Side-chain edits in a minibinder for UPF0102 protein THERU_02540

Our target is the UPF0102 protein THERU_02540 from Thermocrinis, with this sequence: MKKGKSFEDIACEYLTNLGYRILHRNFYCRGGEIDIIALDGDVLVFVEVKGTTTKLNPAERINYKKLQRIYKCAEEFLSKAPAQECRVDAILVEGGRIVHLKNISL

The starting minibinder reads: MKELEKKILEELDKIKKKKSGKIIKEEDLGDFIARATVTFRKLKNGFIVTIELNPLNKKDGSKKKLTKKQKIEAYEFALDLADEILKRLE

The predicted pose of the binder on its target:
């Protein structure tokens, strides 16, 4: 079965078009996985990608438990590749729509 | 609180005819202000919306450190805002 672009492919194209440099996709750590690790200039960005084609329920777009797992994975990455500034973003993909939530690490 | 939410929705109605833009909105969430910087751009086959939240102290406008509960409130505001923007961009 031929399949179109994945949600992560779409998110990577979006980020690249904004001038981000993609460093990693599907980075695995003890506590989970980070979908995309990228640079926005000198800022290291850990990106969660979520497709929203699942039954019209956006309530799970950002979930605190998943955010905590991303934080732990990010700490592991940073221990080996320190950065002066970092953040966590979410990219929500639905059809031809992209919603980019910047700095959800608050 | 409900009045401020209506004002945001009314201003969002104005973006229906635009191809791109940048909007800054603030929502009073009780213990802090959530400032949302929103950019949008219509594409040939879709659109892009970027929302950046900055939580602010009501006293002096400085960045506020949020509790877990307050982070959830800020995220819910961002998601609601995104949904309303999406409805208007078609």
């Amino acid at each position: 079965m031929k399949k179109g672009k994945s949600f992560e492919d779409i998110a990577c194209e979006y980020l690249t078009n904004l001038g981000y440099r993609i460093l990693h996709r599907n980075f695995y750590c003890r506590g989970g996985e980070i979908d995309i690790i990228a640079l926005d200039g000198d800022v290291l960005v850990f990106v969660e990608v979520k497709g929203t084609t699942t039954k019209l329920n956006p309530a799970e777009r950002i979930n605190y438990k998943k955010l905590q797992r991303i934080y732990k994975c990010a700490e592991e990455f940073l221990s080996k590749a320190p950065a002066q500034e970092c953040r966590v973003d979410a990219i929500l993909v639905e059809g031809g729509r992209i919603v980019h939530l910047k700095n959800i690490s608050l | 609180m409900k009045e401020l939410e209506k004002k945001i929705l009314e201003e969002l109605d104005k973006i229906k005819k635009k191809k791109s833009g940048k909007i800054i909105k603030e929502e009073d969430l009780g213990d802090f202000i959530a400032r949302a910087t929103v950019t949008f751009r219509k594409l040939k086959n879709g659109f892009i919306v970027t929302i950046e939240l900055n939580p602010l102290n009501k006293k002096d406008g400085s960045k506020k450190k949020l509790t877990k509960k307050q982070k959830i409130e800020a995220y819910e505001f961002a998601l609601d805002l995104a949904d309303e923007i999406l409805k208007r961009l078609e």

Every structure here is computed, and every verdict rests on a prediction about the interface, not on a measured affinity.

We begin with I48M. In the starting design, our first parent, I48 sits on the binder's third strand and rests against target Y14 and I98. The edit is predicted to impair binding. Methionine keeps Y14 but loses I98, so the branched shape of isoleucine probably fits this spot better.

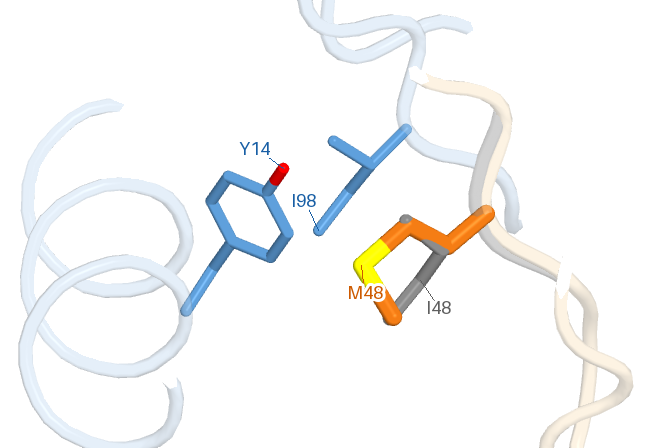
I48M beside target Y14 and I98, with the old side chain gray, the new one orange and target residues blue. Dashes in these pictures mark polar contacts in a single prediction; the text counts only contacts that most of the models share.

On the same strand, E52I replaces a glutamate that lies against target K102. Predicted binding weakens, and we keep the parent. Isoleucine still touches K102, so the likely cost is the loss of a negative charge beside that lysine.

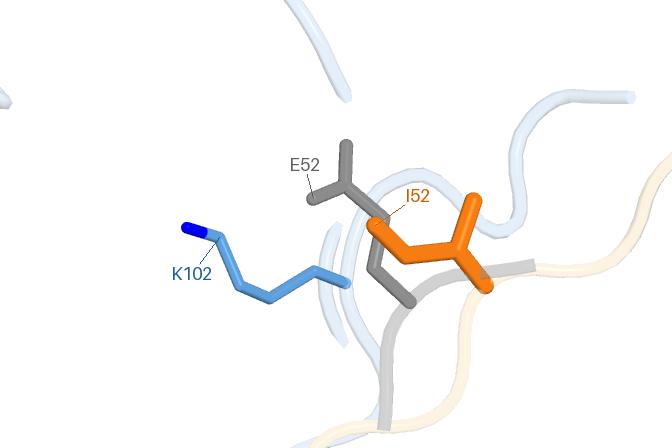
E52I beside target K102.

Next comes N45Y/V49T. Binder N45, in a loop, only grazes target G96, while V49 pairs its backbone with target I98 and H100, as neighboring strands do in a sheet. Together the edits are predicted to impair binding. T49 keeps its pairing and adds contact with target V99, Y45 gains nothing, and binder F47 loses its backbone hydrogen bond to I98. Frayed strand pairing may be the cause, though we cannot say which edit is responsible.

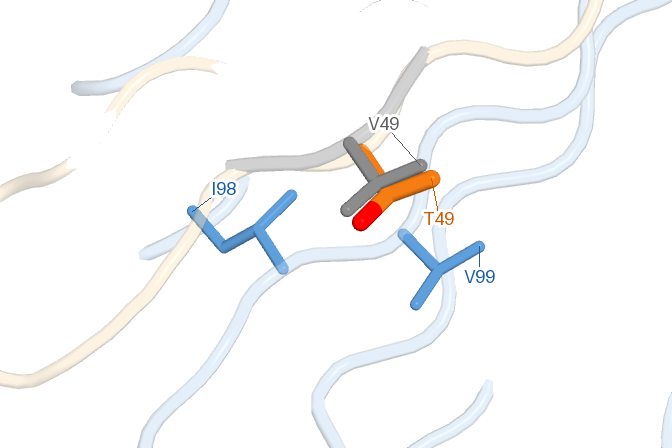
V49T with target I98 and V99.

Now consider I51W/L66V. Binder I51 makes backbone hydrogen bonds to target H100 and K102 and leans on L101, while binder L66 reaches target L106 from a loop. The predicted loss of binding is large. Both new residues keep those partners, but binder T50 loses its hydrogen bond to target Y14 and its contact with K102. Perhaps tryptophan's double ring disturbs its neighbor, although the shorter valine may contribute.

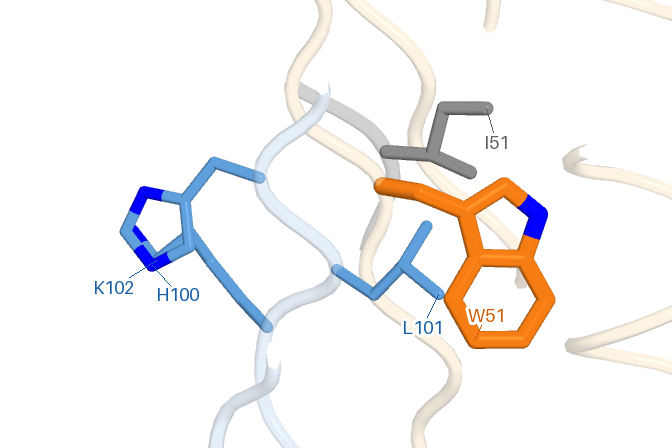
I51W with target H100, L101 and K102.

I51Y/K68N puts a different ring in place of the isoleucine on target L101, and replaces a lysine on the binder's second helix that touches target Y64. Predicted binding is essentially unchanged, so the parent stays. Y51 reaches target V99 as well as L101, while N68 nearly lets go of Y64. A gain may be offsetting a loss.

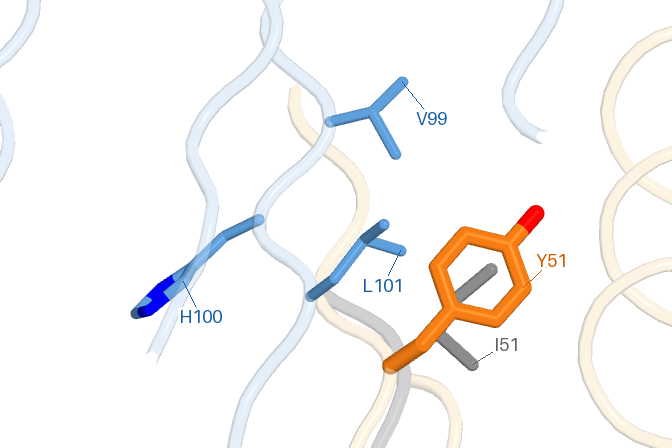
I51Y with target V99, H100 and L101.

With I51M/E52Q we change adjacent strand residues, whose side chains meet target L101 and K102. This step is predicted to impair binding. The contacts stay the same and do not explain it, though methionine is more flexible than isoleucine, and glutamine removes the same charge that E52I does.

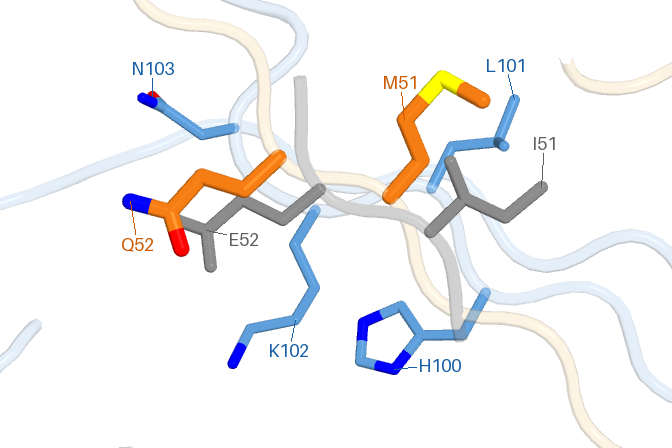
I51M/E52Q with target H100, L101, K102 and N103.

On the second helix, Y75L replaces a tyrosine that touches target I62, L67, I104 and L106 and forms a hydrogen bond to the backbone of I104. The edit is predicted to improve binding, and this design becomes the parent. Of those partners, leucine keeps only I104, without the hydrogen bond, so its own contacts do not explain the gain. One possibility is that a smaller hydrophobic side chain lets the helix settle more comfortably against the target.

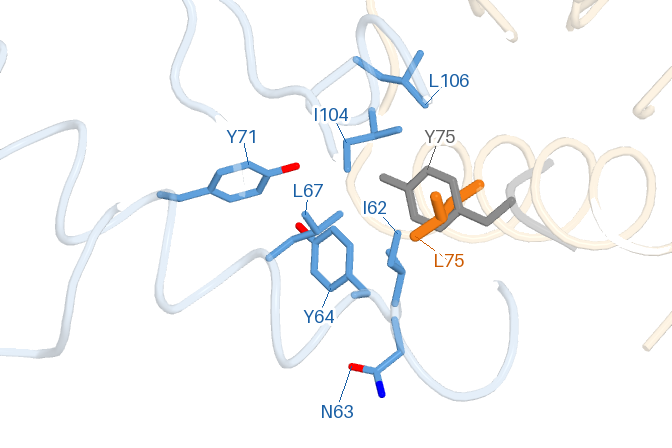
Y75L among target I62, N63, Y64, L67, Y71, I104 and L106.

Carrying L75 forward, we try L53E. In this parent, the strand residue L53 rests on target L106, and its backbone bonds to target K102 and N103. Predicted binding stays about level, and the edit is not kept. Glutamate finds no lasting partner, and the binder shifts. Binder L43 takes over target Y14 from binder I48, and binder N45 bonds to target G96 and I98, while binder F47 loses contacts. The gains and losses may roughly cancel.

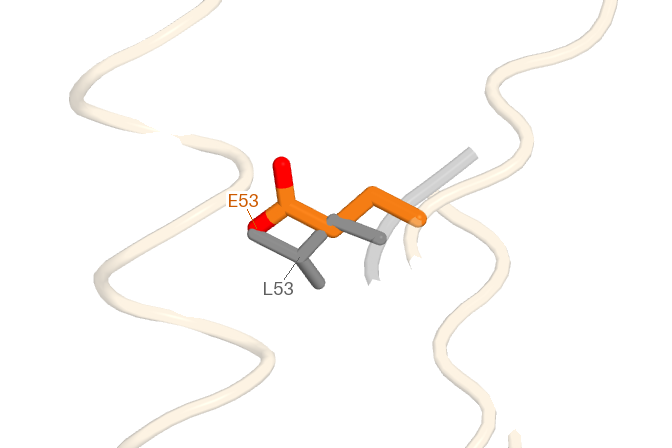
L53E, with the old binder overlaid on the new pose and no target residue near enough to draw.

K68L/K71S replaces two helix lysines, which lie against target Y64 and L106 respectively. The pair is predicted to impair binding. L68 keeps Y64 and adds target Q68, but S71 only brushes target S105 and L106. The binder moves, its L53 and P55 leave L106, and its E52 loses the salt bridge it makes to target K102 in the parent. These losses seem to outweigh new contacts from binder L79 to target R61 and L101.

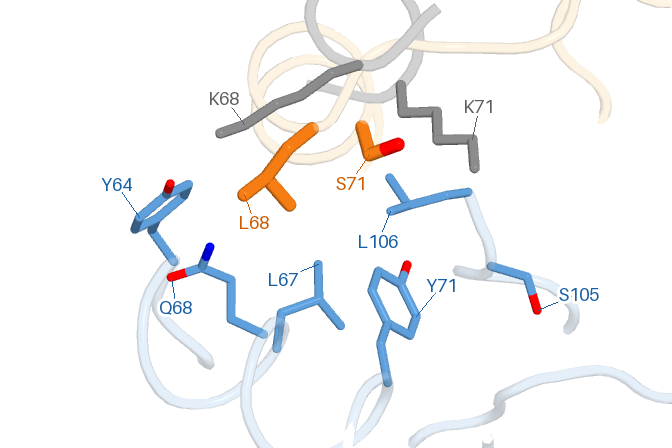
K68L/K71S with target Y64, L67, Q68, Y71, S105 and L106.

In K71M/L79F, we change the lysine on target L106 together with a helix leucine that touches target P58, A59 and I62. Binding is predicted to suffer. M71 turns to target Y64, and F79 lies against target R61, L92 and L101. Meanwhile binder P55, A82 and L86 lose target L106, P58 and L56 respectively. Uncovering L106 may be part of the cost, but the two edits are not separated here.

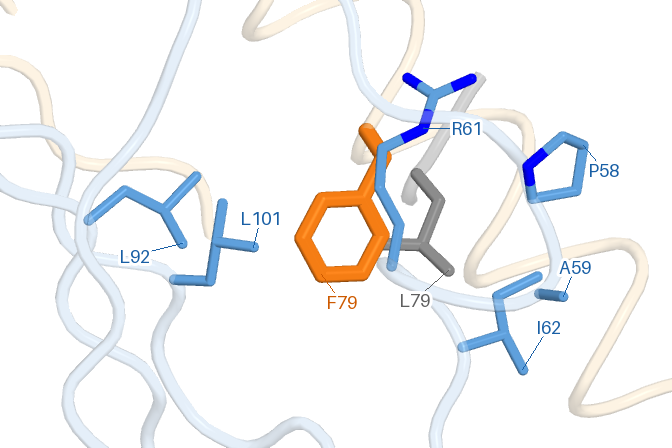
L79F among target P58, A59, R61, I62, L92 and L101.

K71L changes only that lysine beside target L106. It is predicted to impair binding. Leucine still touches L106, and binder L79 gains target L101, yet binder L53 and P55 again leave L106, and the salt bridge from binder E52 to target K102 breaks. The lysine's long, charged side chain may help hold this corner of the interface in place.

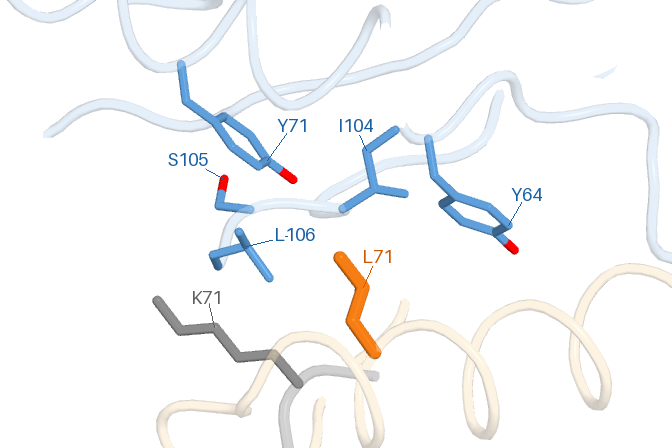
K71L with target Y64, Y71, I104, S105 and L106.

I51N/I72T makes two isoleucines polar, one on the strand against target L101 and one on the helix against target Y64. Predicted binding falls sharply. N51 keeps its backbone bonds but loses L101, and T72 scarcely reaches Y64. Hydrogen bonds from binder F47 and T50 to target G96 and Y14 also disappear. Small polar side chains are probably poor cover for these hydrophobic surfaces.

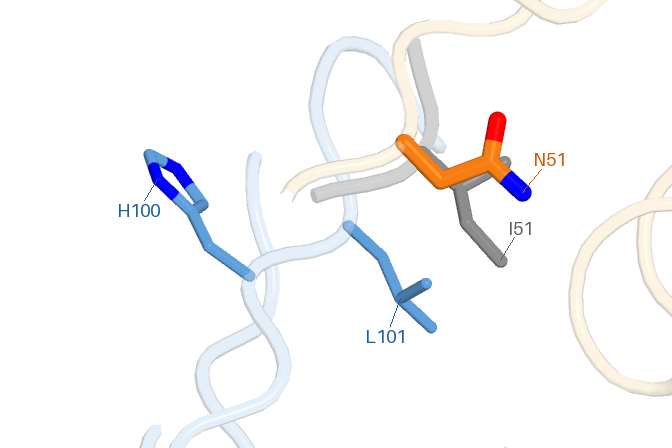
I51N with target H100 and L101.

Then we have N45T/I51V, at the loop residue skimming target G96 and the strand residue on target L101. The prediction is weaker binding. Both keep their partners, and changes elsewhere are mixed: binder D83 gains a salt bridge with target R61, for instance, while binder A82 and L86 leave target P58. Valine may fill the space less well, but the contacts give no clear answer.

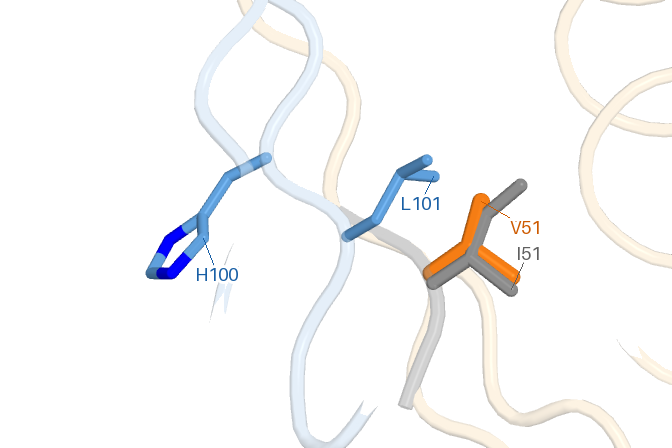
I51V with target H100 and L101.

N45D changes just the loop asparagine, with its faint contact to target G96. This is predicted to impair binding. Aspartate touches G96 just as faintly, while far along the strand binder L53 loses its backbone bond to target K102. The effect may be indirect, and it warns us that position 45 could share the blame in the earlier pairs.

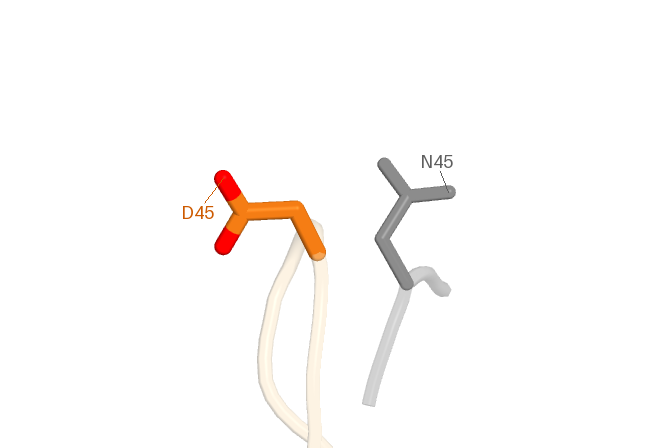
N45D, with no target residue near enough to draw.

Our parent still carries only Y75L as we turn to I72K/A78Y on the second helix. Binder I72 touches target Y64, and A78 has no consistent partner. The step is predicted to improve binding, and both edits pass into the parent. K72 keeps Y64, while Y78 lies against target L101, K102 and I104 and forms hydrogen bonds to the backbone of K102 and N103. Binder V49, L75 and L86 gain target V99, Y64 and R97 respectively, although binder T50 loses contacts and E52 loses its salt bridge. A ring that covers hydrophobic surface and offers a hydroxyl to the backbone is a plausible source of the gain, but neither edit is tested alone.

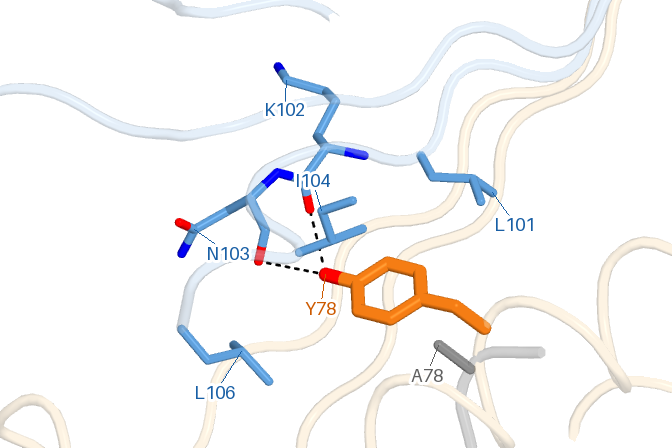
A78Y with target L101, K102, N103, I104 and L106.

Further along that helix we try A82G/L86F. Binder A82 lightly brushes target L92, V99 and L101, and L86 rests on target R97 and V99. Predicted binding hardly moves, so the parent stands. F86 adds target L92 and E94, while G82 only grazes V99. The ring's extra contact may be offset by glycine, which tends to destabilize helices.

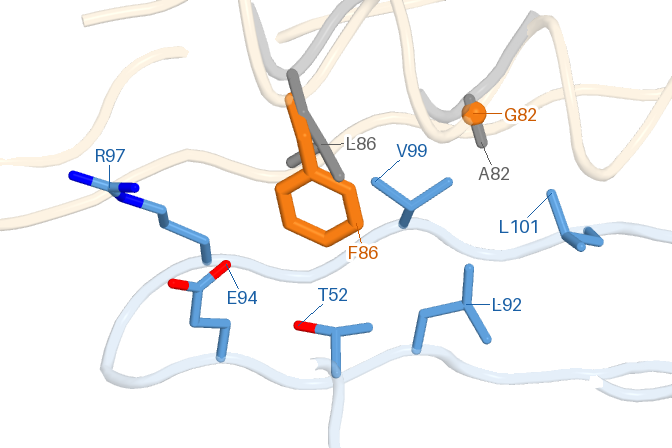
A82G/L86F among target T52, L92, E94, R97, V99 and L101.

The best design overall carries I72K/Y75L/A78Y. Its interface is modelled with confidence, and it is predicted to bind far better than the start. Here is its sequence: MKELEKKILEELDKIKKKKSGKIIKEEDLGDFIARATVTFRKLKNGFIVTIELNPLNKKDGSKKKLTKKQKKEALEFYLDLADEILKRLE

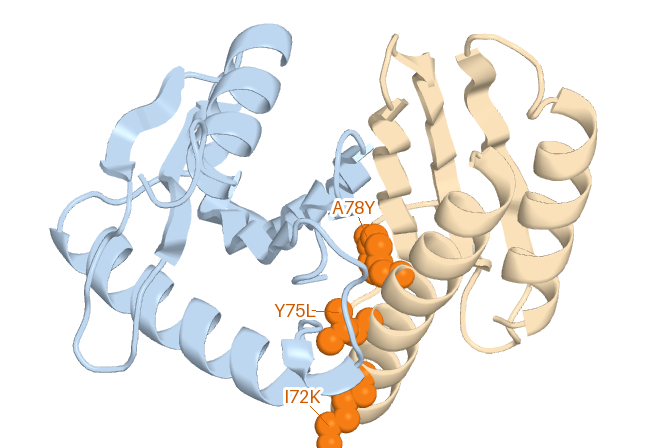
The whole final complex, with the target pale blue, the binder pale orange and side chains that differ from the start as orange spheres.

So what does this target want? The predictions favor a binder strand whose positions 47, 49 and 51 pair with the target backbone from G96 to K102. Position 51 calls for a side chain that covers target L101: isoleucine serves, and tyrosine is tolerated in one pairing. Glutamate is preferred at binder position 52, beside target K102.

On the binder's helix, the predictions favor leucine over tyrosine at 75, and tyrosine at 78 together with lysine at 72. Binder K68, K72 and L75 gather around target Y64, D80 and D83 form salt bridges with target R61, and L86 covers target R97 and V99. Off the helix, binder P55 and L66 cover target L106.

They argue against replacing binder K71 or N45, removing the charge at 52, or swapping I48 for methionine. Above all, they disfavor the combinations that put tryptophan or asparagine at binder position 51.